Student: The target is the LHH domain-containing protein from Bacteroidaceae.

Target sequence: METFRKKIQQMTGWSDTVVNAIQCEAEARIYIGAGLKETTVNGKPALIQPRIDPNYQMPEWWIKEHGEKWRGWTNSDLMGEGYPPHDENGDPYELHHIGQLTDSPLAELTWSQHREGENYAVLHTTEDYSDIDRRAFEKEKAAHWRARYQANM

Starting minibinder: SEKELILVKIEVLIEQIYLAYLELSESEGSEEYEEIKKRIETKTKALGYYIGQYLYGVTKEQFEEWLKRN

Backbone model:
């Protein structure tokens, strides 16, 4: 069957694993508009940001809000400890399971890409009924960023 | 608005359910069939909740209680 998934795959070159987890075109447009690229992280596909600045330091407003212990931390330092790096606006990147499916590939999104406009509603249609284990997900997120650190992004 | 965002969820879920049913019809006899069926069930439940919320102001607690009785 020629589906929206075939169209997305032709446009992006993303693997079957990624494309099959995407639930609709509106979701795919968020990832495509973010410029995400597919790579392998911890043995499975993920859609990652095209560039994360490893030398970006925590901004003053973030330090004021979260404490002086973070002063001088870079994105590289953060990822090495399993914490999310920060985007150019100083917000931490957010990890989203594609299609809100258990064990689906992760997508790396800025705060804006994840939450601005209608994006959050599009990405979280089944938030209240999702099977994703929150404790397991926190561990998965930390492992993802450690792996990205080890791969030198 | 909050009501506009609920409508977005409804519209997106309708599309996702339609596409999932097409995928289900193509997956008969495969390992994916039961997984796709479960996804449809989860999406249908969410859709029912958001329709009730959008049209009648149904709370999640009211919706869940109704599901337990029916």
């Amino acid at each position: 069957m020629e589906t929206f998934r075939k169209k997305i795959q032709q446009m992006t070159g993303w693997s079957d694993t990624v494309v099959n987890a995407i639930q609709c075109e509106a979701e795919a447009r968020i990832y495509i508009g973010a410029g995400l690229k597919e790579t392998t992280v911890n043995g499975k596909p993920a859609l990652i940001q095209p560039r994360i600045d490893p030398n970006y330091q925590m901004p003053e407003w973030w330090i004021k809000e979260h404490g002086e212990k973070w002063r001088g931390w870079t994105n590289s330092d953060l990822m090495g400890e399993g914490y999310p790096p920060h985007d150019e606006n100083g917000d931490p990147y957010e990890l989203h399971h594609i299609g809100q499916l258990t064990d689906s590939p992760l997508a790396e999104l800025t705060w804006s890409q994840h939450r601005e406009g209608e994006n959050y509603a599009v990405l979280h249609t089944t938030e209240d009924y999702s099977d994703i284990d929150r404790r397991a997900f926190e561990k998965e997120k930390a492992a993802h960023w450690r792996a990205r650190y080890q791969a030198n992004m | 608005s909050e009501k506009e965002l609920i409508l977005v969820k409804i519209e997106v879920l309708i599309e996702q359910i339609y596409l999932a049913y097409l995928e289900l019809s193509e997956s008969e006899g495969s390992e994916e069939y039961e997984e796709i069926k479960k996804r449809i069930e989860t999406k249908t439940k969410a859709l029912g909740y958001y329709i009730g919320q959008y049209l009648y102001g149904v709370t999640k607690e009211q919706f869940e209680e109704w599901l337990k009785r029916n």

Tutor: All structures and binding effects here are computed predictions, not laboratory measurements.

Student: What happens with binder mutations Arg39 to Thr and Phe63 to Met?

Tutor: Arg39, on helix 2, hydrogen-bonds to target Gln23 and packs against target Leu101, although it lies near the target's like-charged Arg5. Phe63, on helix 3, grazes target Tyr129. This variant is expected to be a weaker binder, so the starting design remains our reference. Thr39 hardly reaches Gln23, and Met63 makes no lasting contact. Losing arginine's reach may matter, but neither mutation is tested alone.

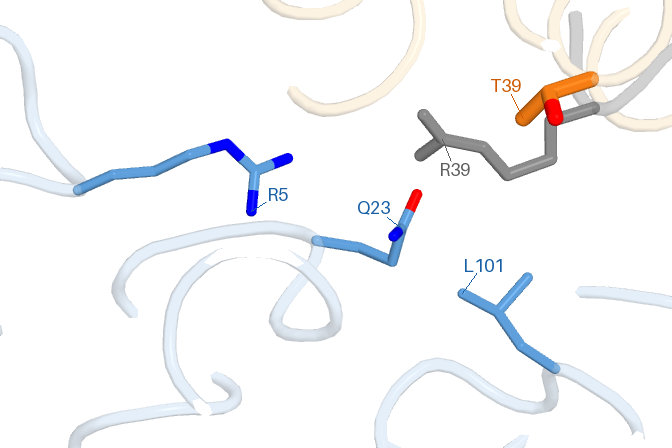
Arg39 to Thr, with the old side chain gray, the new one orange, and target Arg5, Gln23 and Leu101 blue. The close-ups each come from a single predicted structure, whose polar contacts are dashed; the description keeps to bonds found in a majority of the models.

Student: What about Glu64 to Asp?

Tutor: Glu64, on helix 3, hydrogen-bonds to target Tyr129. The mutation is predicted to improve binding, and this variant becomes the reference. Asp64 keeps the bond. Binder Lys60 gains packing against Tyr129 but loses its salt bridge to target Asp128, and binder Thr42 stops packing against Tyr129. The shorter acid may seat helix 3 better against the tyrosine.

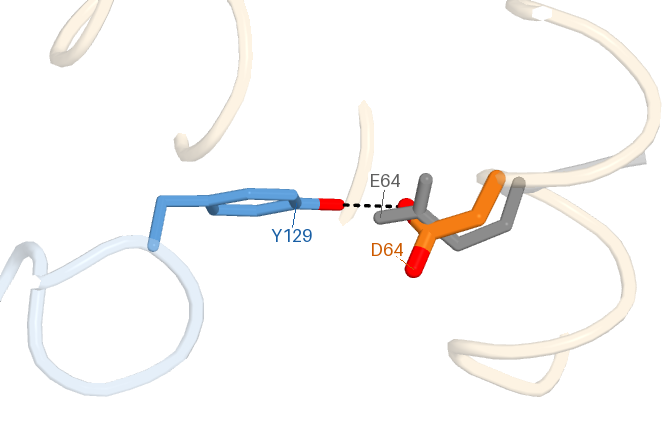
Glu64 to Asp beside target Tyr129.

Student: And Leu13 to His with Lys43 to Ser?

Tutor: Leu13, on helix 1, rests against target Thr125, while Lys43, on helix 2, hydrogen-bonds to target Gln23. Predicted affinity is much lower. The model cannot place this binder reliably, so its contacts are unknown. Lost hydrophobic packing, a lost hydrogen bond or both could be responsible.

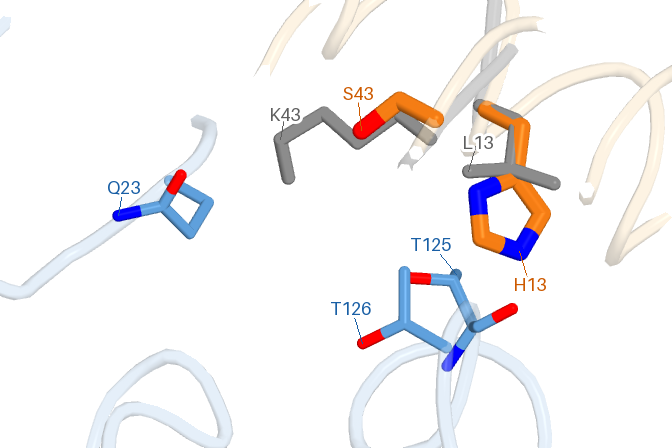
Leu13 to His and Lys43 to Ser, overlaid on the reference pose, with target Gln23, Thr125 and Thr126.

Student: How does Arg69 to Lys fare?

Tutor: Arg69, on helix 3, has no persistent contact with the target. Predicted affinity is about the same, and the reference keeps arginine. Lys69 makes no lasting contact either, which probably explains the tolerance, though binder Glu15 now lies near the target's like-charged Glu25.

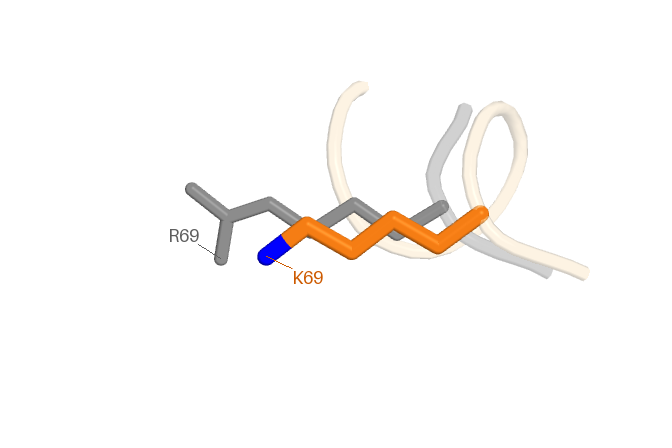
Arg69 to Lys, with no target residue near enough to draw.

Student: What about Gln16 to Leu together with Asp64 to Phe?

Tutor: Gln16, on helix 1, lies against target Gln23 and Cys24 and hydrogen-bonds to target Thr125. Asp64 bonds to target Tyr129. By the model, this variant is far less likely to bind, and no dependable arrangement emerges. Neither new side chain can form those hydrogen bonds, a plausible cause, though their effects cannot be separated.

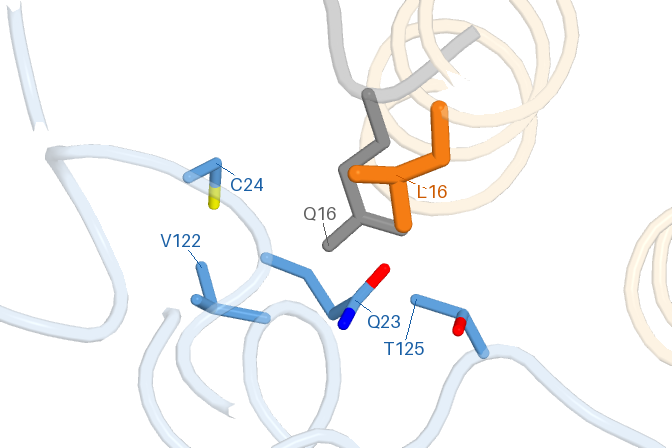
Gln16 to Leu among target Gln23, Cys24, Val122 and Thr125.

Student: What does Val12 to Thr do?

Tutor: Val12, on helix 1, touches target Thr125. The variant is expected to be a stronger binder and becomes the reference, carrying Asp64 along. Thr12 packs against both Val122 and Thr125 of the target. Threonine is about valine's size, and its hydroxyl may suit this partly polar spot, although no new hydrogen bond appears.

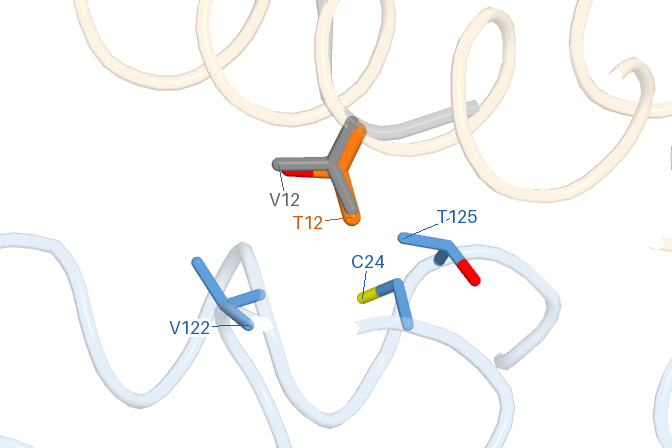
Val12 to Thr with target Cys24, Val122 and Thr125.

Student: And Lys43 to Tyr?

Tutor: Lys43 donates a hydrogen bond to target Gln23. Tyrosine is predicted to impair binding severely. The model finds no convincing complex, perhaps because a bulky, rigid ring cannot follow lysine's flexible path to that amide.

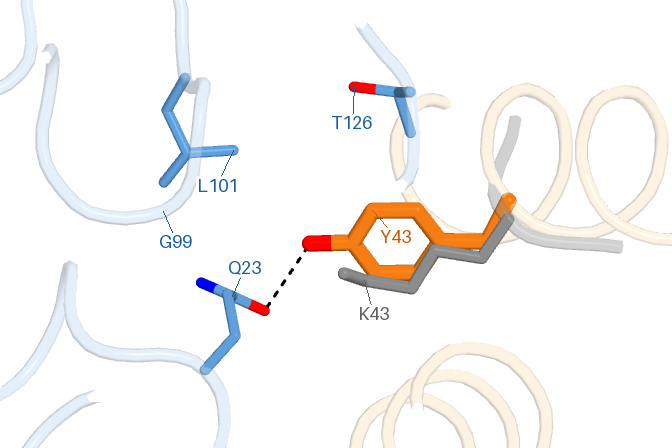
Lys43 to Tyr with target Gln23, Gly99, Leu101 and Thr126.

Student: What about a smaller residue, Lys43 to Thr?

Tutor: The same bond to target Gln23 is involved. This mutation is expected to hurt, though less than tyrosine. Thr43 loses the bond and only brushes target Thr126, while binder Lys9 gains a hydrogen bond to the backbone of target His124. Threonine is probably too short, so both substitutions suggest that flexible, polar reach matters here.

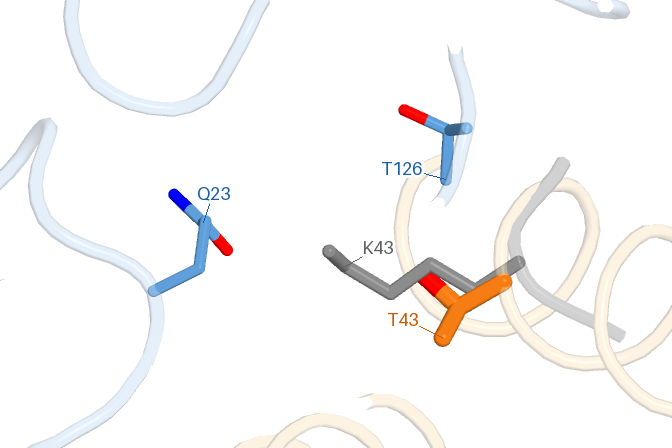
Lys43 to Thr near target Gln23 and Thr126.

Student: How about Lys43 to Ser with Tyr49 to Leu?

Tutor: Lys43 bonds to target Gln23, and Tyr49, also on helix 2, leans on target Tyr129. The variant is expected to be a much weaker binder, with no trustworthy placement. Serine probably falls short as threonine does, and removing the aromatic ring may add to the cost.

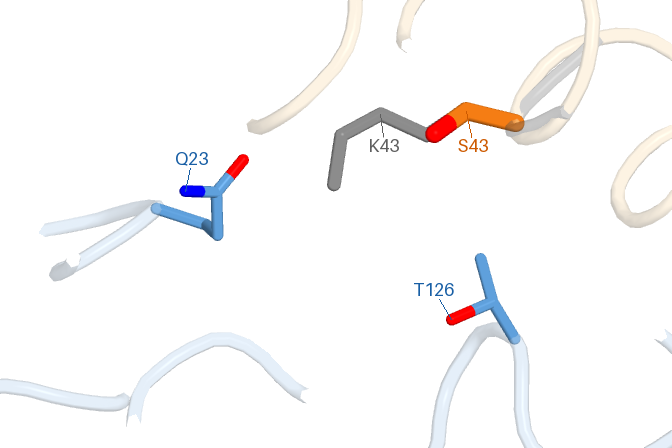
Lys43 to Ser, overlaid on the reference pose, with target Gln23 and Thr126.

Student: What comes of Val8 to Glu?

Tutor: Val8, on helix 1, sits against Glu118 and Ala121 in a target helix. Predicted affinity is essentially unchanged, and valine stays. Glu8 still touches Glu118 despite their like charges. New packing, of binder Leu5 on Ala121 and binder Tyr49 on target Asp128, may offset the repulsion.

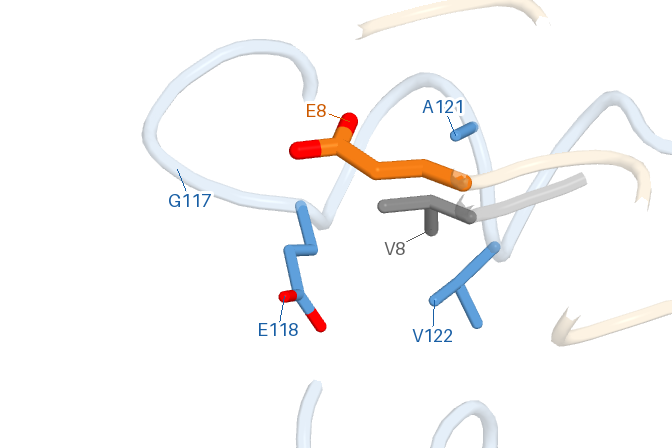
Val8 to Glu with target Gly117, Glu118, Ala121 and Val122.

Student: And Leu5 to Val?

Tutor: Leu5, early in helix 1, skims target Gly117, Glu118 and Ala121. The mutation is expected neither to help nor to hurt, and is not kept. Val5 just brushes Ala121, so there seems to be little packing to lose.

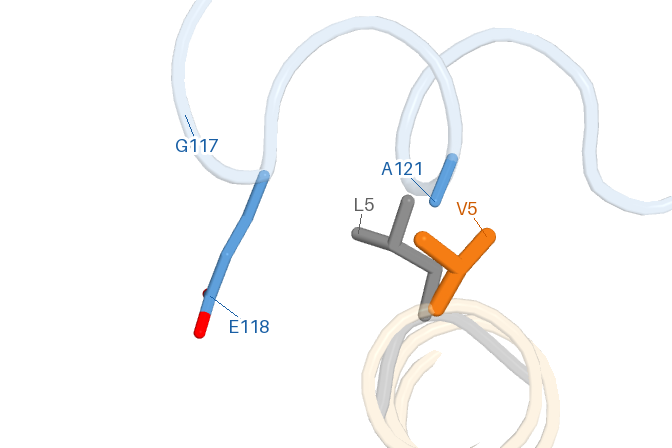
Leu5 to Val near target Gly117, Glu118 and Ala121.

Student: What about Thr12 to Ala with Leu13 to His?

Tutor: Both original residues contact target Thr125, and Thr12 also meets target Val122. The pair is predicted to impair binding greatly, and the bound arrangement is uncertain. Disrupted packing around Thr125 is a likely reason. His13 now appears in two poor variants, which is suggestive, but both carry another mutation.

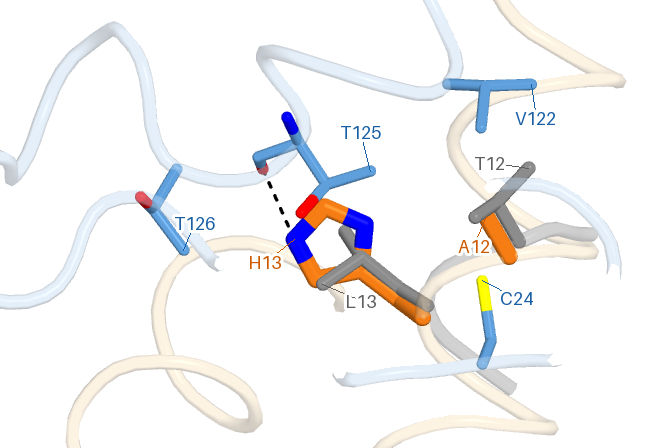
Thr12 to Ala and Leu13 to His with target Cys24, Val122, Thr125 and Thr126.

Student: How do Leu22 to Ile and Gln62 to Glu fare together?

Tutor: Neither Leu22, on helix 1, nor Gln62, on helix 3, consistently touches the target. By the model, the variant is about as likely to bind, so the reference stands. The replacements make no lasting contact either, presumably why they matter so little.

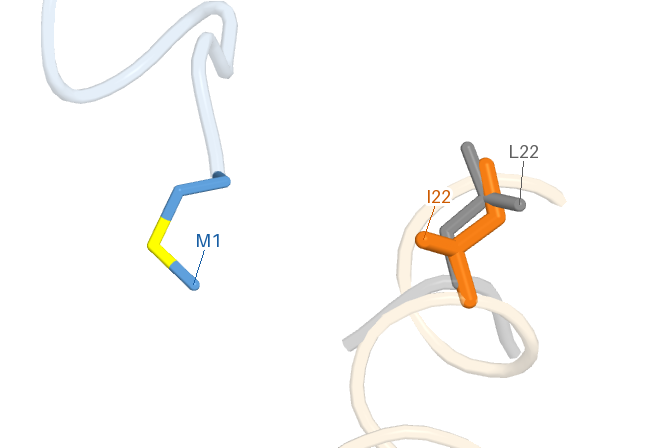
Leu22 to Ile with target Met1.

Student: What about Leu19 to Asn and Tyr50 to Asn?

Tutor: Leu19, on helix 1, packs against target Phe4 and Cys24. Tyr50, on helix 2, hydrogen-bonds to target Asp128. Predicted affinity is higher, and both mutations enter the reference. Asn19 still meets Phe4 and trades the Cys24 contact for a hydrogen bond to the backbone of target Gln23. Asn50 only grazes target Thr125, while binder Tyr49 settles against Asp128. An amide pairing with exposed loop backbone could explain the gain, but neither mutation can be credited alone.

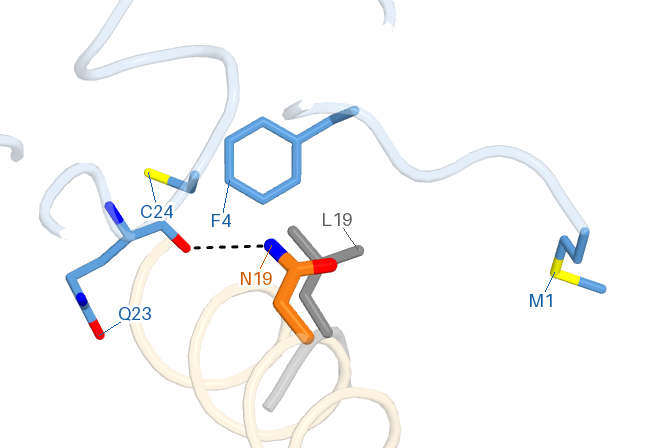
Leu19 to Asn with target Met1, Phe4, Gln23 and Cys24.

Student: What does Lys45 to Ile do?

Tutor: Lys45, on helix 2, lies against target Tyr129. Predicted affinity holds roughly level, and lysine stays. Ile45 also packs against the ring, although binder Ala46 no longer does. This contact probably depends more on hydrocarbon surface than on charge.

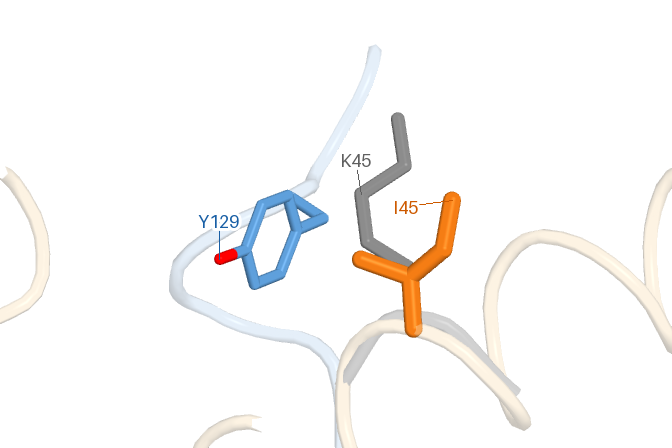
Lys45 to Ile beside target Tyr129.

Student: And Gln16 to Arg?

Tutor: Gln16 nestles among target Gln23, Cys24 and Thr125, hydrogen-bonding to the last. Arginine is expected to hurt badly. Yet it keeps that bond, adds another to the backbone of target Val122, and forms a salt bridge with target Glu27. Elsewhere, binder Arg39 loses its bond to Gln23 and moves away from target Arg5, and binder Thr42 loses its packing on target Thr126. The larger side chain may displace helix 2, though the contacts do not fully explain so large a drop.

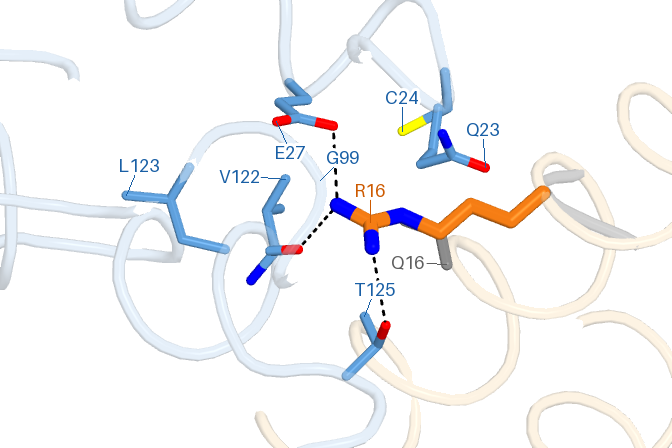
Gln16 to Arg with target Gln23, Cys24, Glu27, Val122 and Thr125.

Student: How does Leu5 to Val behave in the current reference?

Tutor: Leu5 still only skims target Gly117, Glu118 and Ala121. Again the variant is expected to bind about equally well, and leucine stays. Val5 lightly touches Ala121, consistent with a peripheral position.

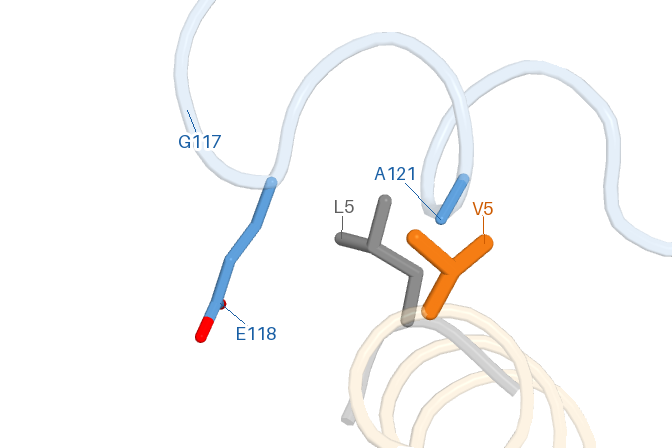
Leu5 to Val alongside target Gly117, Glu118 and Ala121.

Student: What about Gln16 to Ala with Thr42 to Val?

Tutor: Gln16 bridges target Gln23, Cys24 and Thr125, and Thr42, on helix 2, rests on target Thr126. Predicted affinity is far lower. Ala16 retains only the Gln23 contact, and Val42 scarcely reaches Thr126. Binder Lys43 gains packing on Gln23, but binder Lys45 and Ala46 lose target Tyr129, and binder Tyr49 loses target Asp128. Losing glutamine's fit would agree with the other variants at position 16, though Val42 may contribute.

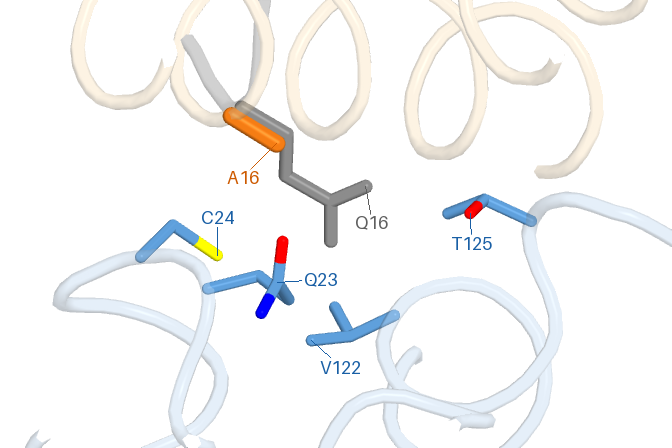
Gln16 to Ala with target Gln23, Cys24, Val122 and Thr125.

Student: Which design ranks best overall?

Tutor: The reference carrying Val12 to Thr, Leu19 to Asn, Tyr50 to Asn and Glu64 to Asp. It is expected to be a much stronger binder than the start, and its interface is modelled with confidence.

Final sequence: SEKELILVKIETLIEQIYNAYLELSESEGSEEYEEIKKRIETKTKALGYNIGQYLYGVTKEQFDEWLKRN

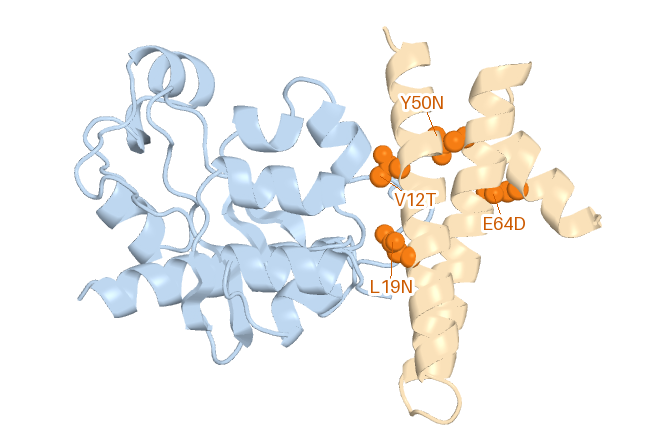
The final complex, with the target pale blue, the binder pale orange, and side chains that differ from the start as orange spheres.

Student: So what does this target want from a binder?

Tutor: The predictions favor closely fitted, often polar side chains against two target loop segments, Gln23 to Cys24 and Thr125 to Tyr129. On binder helix 1, they favor Gln16, a neutral amide spanning both segments, and small, polar Thr12 against target Val122 and Thr125. Hydrophobic Leu13 and backbone-bonding Asn19, accompanied by Asn50, also look favorable, on evidence from paired mutations only. On helix 2, they favor long hydrogen-bond donors reaching target Gln23, namely Lys43 and probably Arg39. On helix 3, the short acid Asp64 suits target Tyr129.

Binder positions 5, 8, 22, 45, 62 and 69 tolerate the substitutions tried. The predictions argue against a short or aromatic residue at 43, arginine at 16 and, less certainly, leucine or alanine at 16 and histidine at 13. They also caution against judging a mutation by its own new contacts, since these can come with losses on the neighboring helix.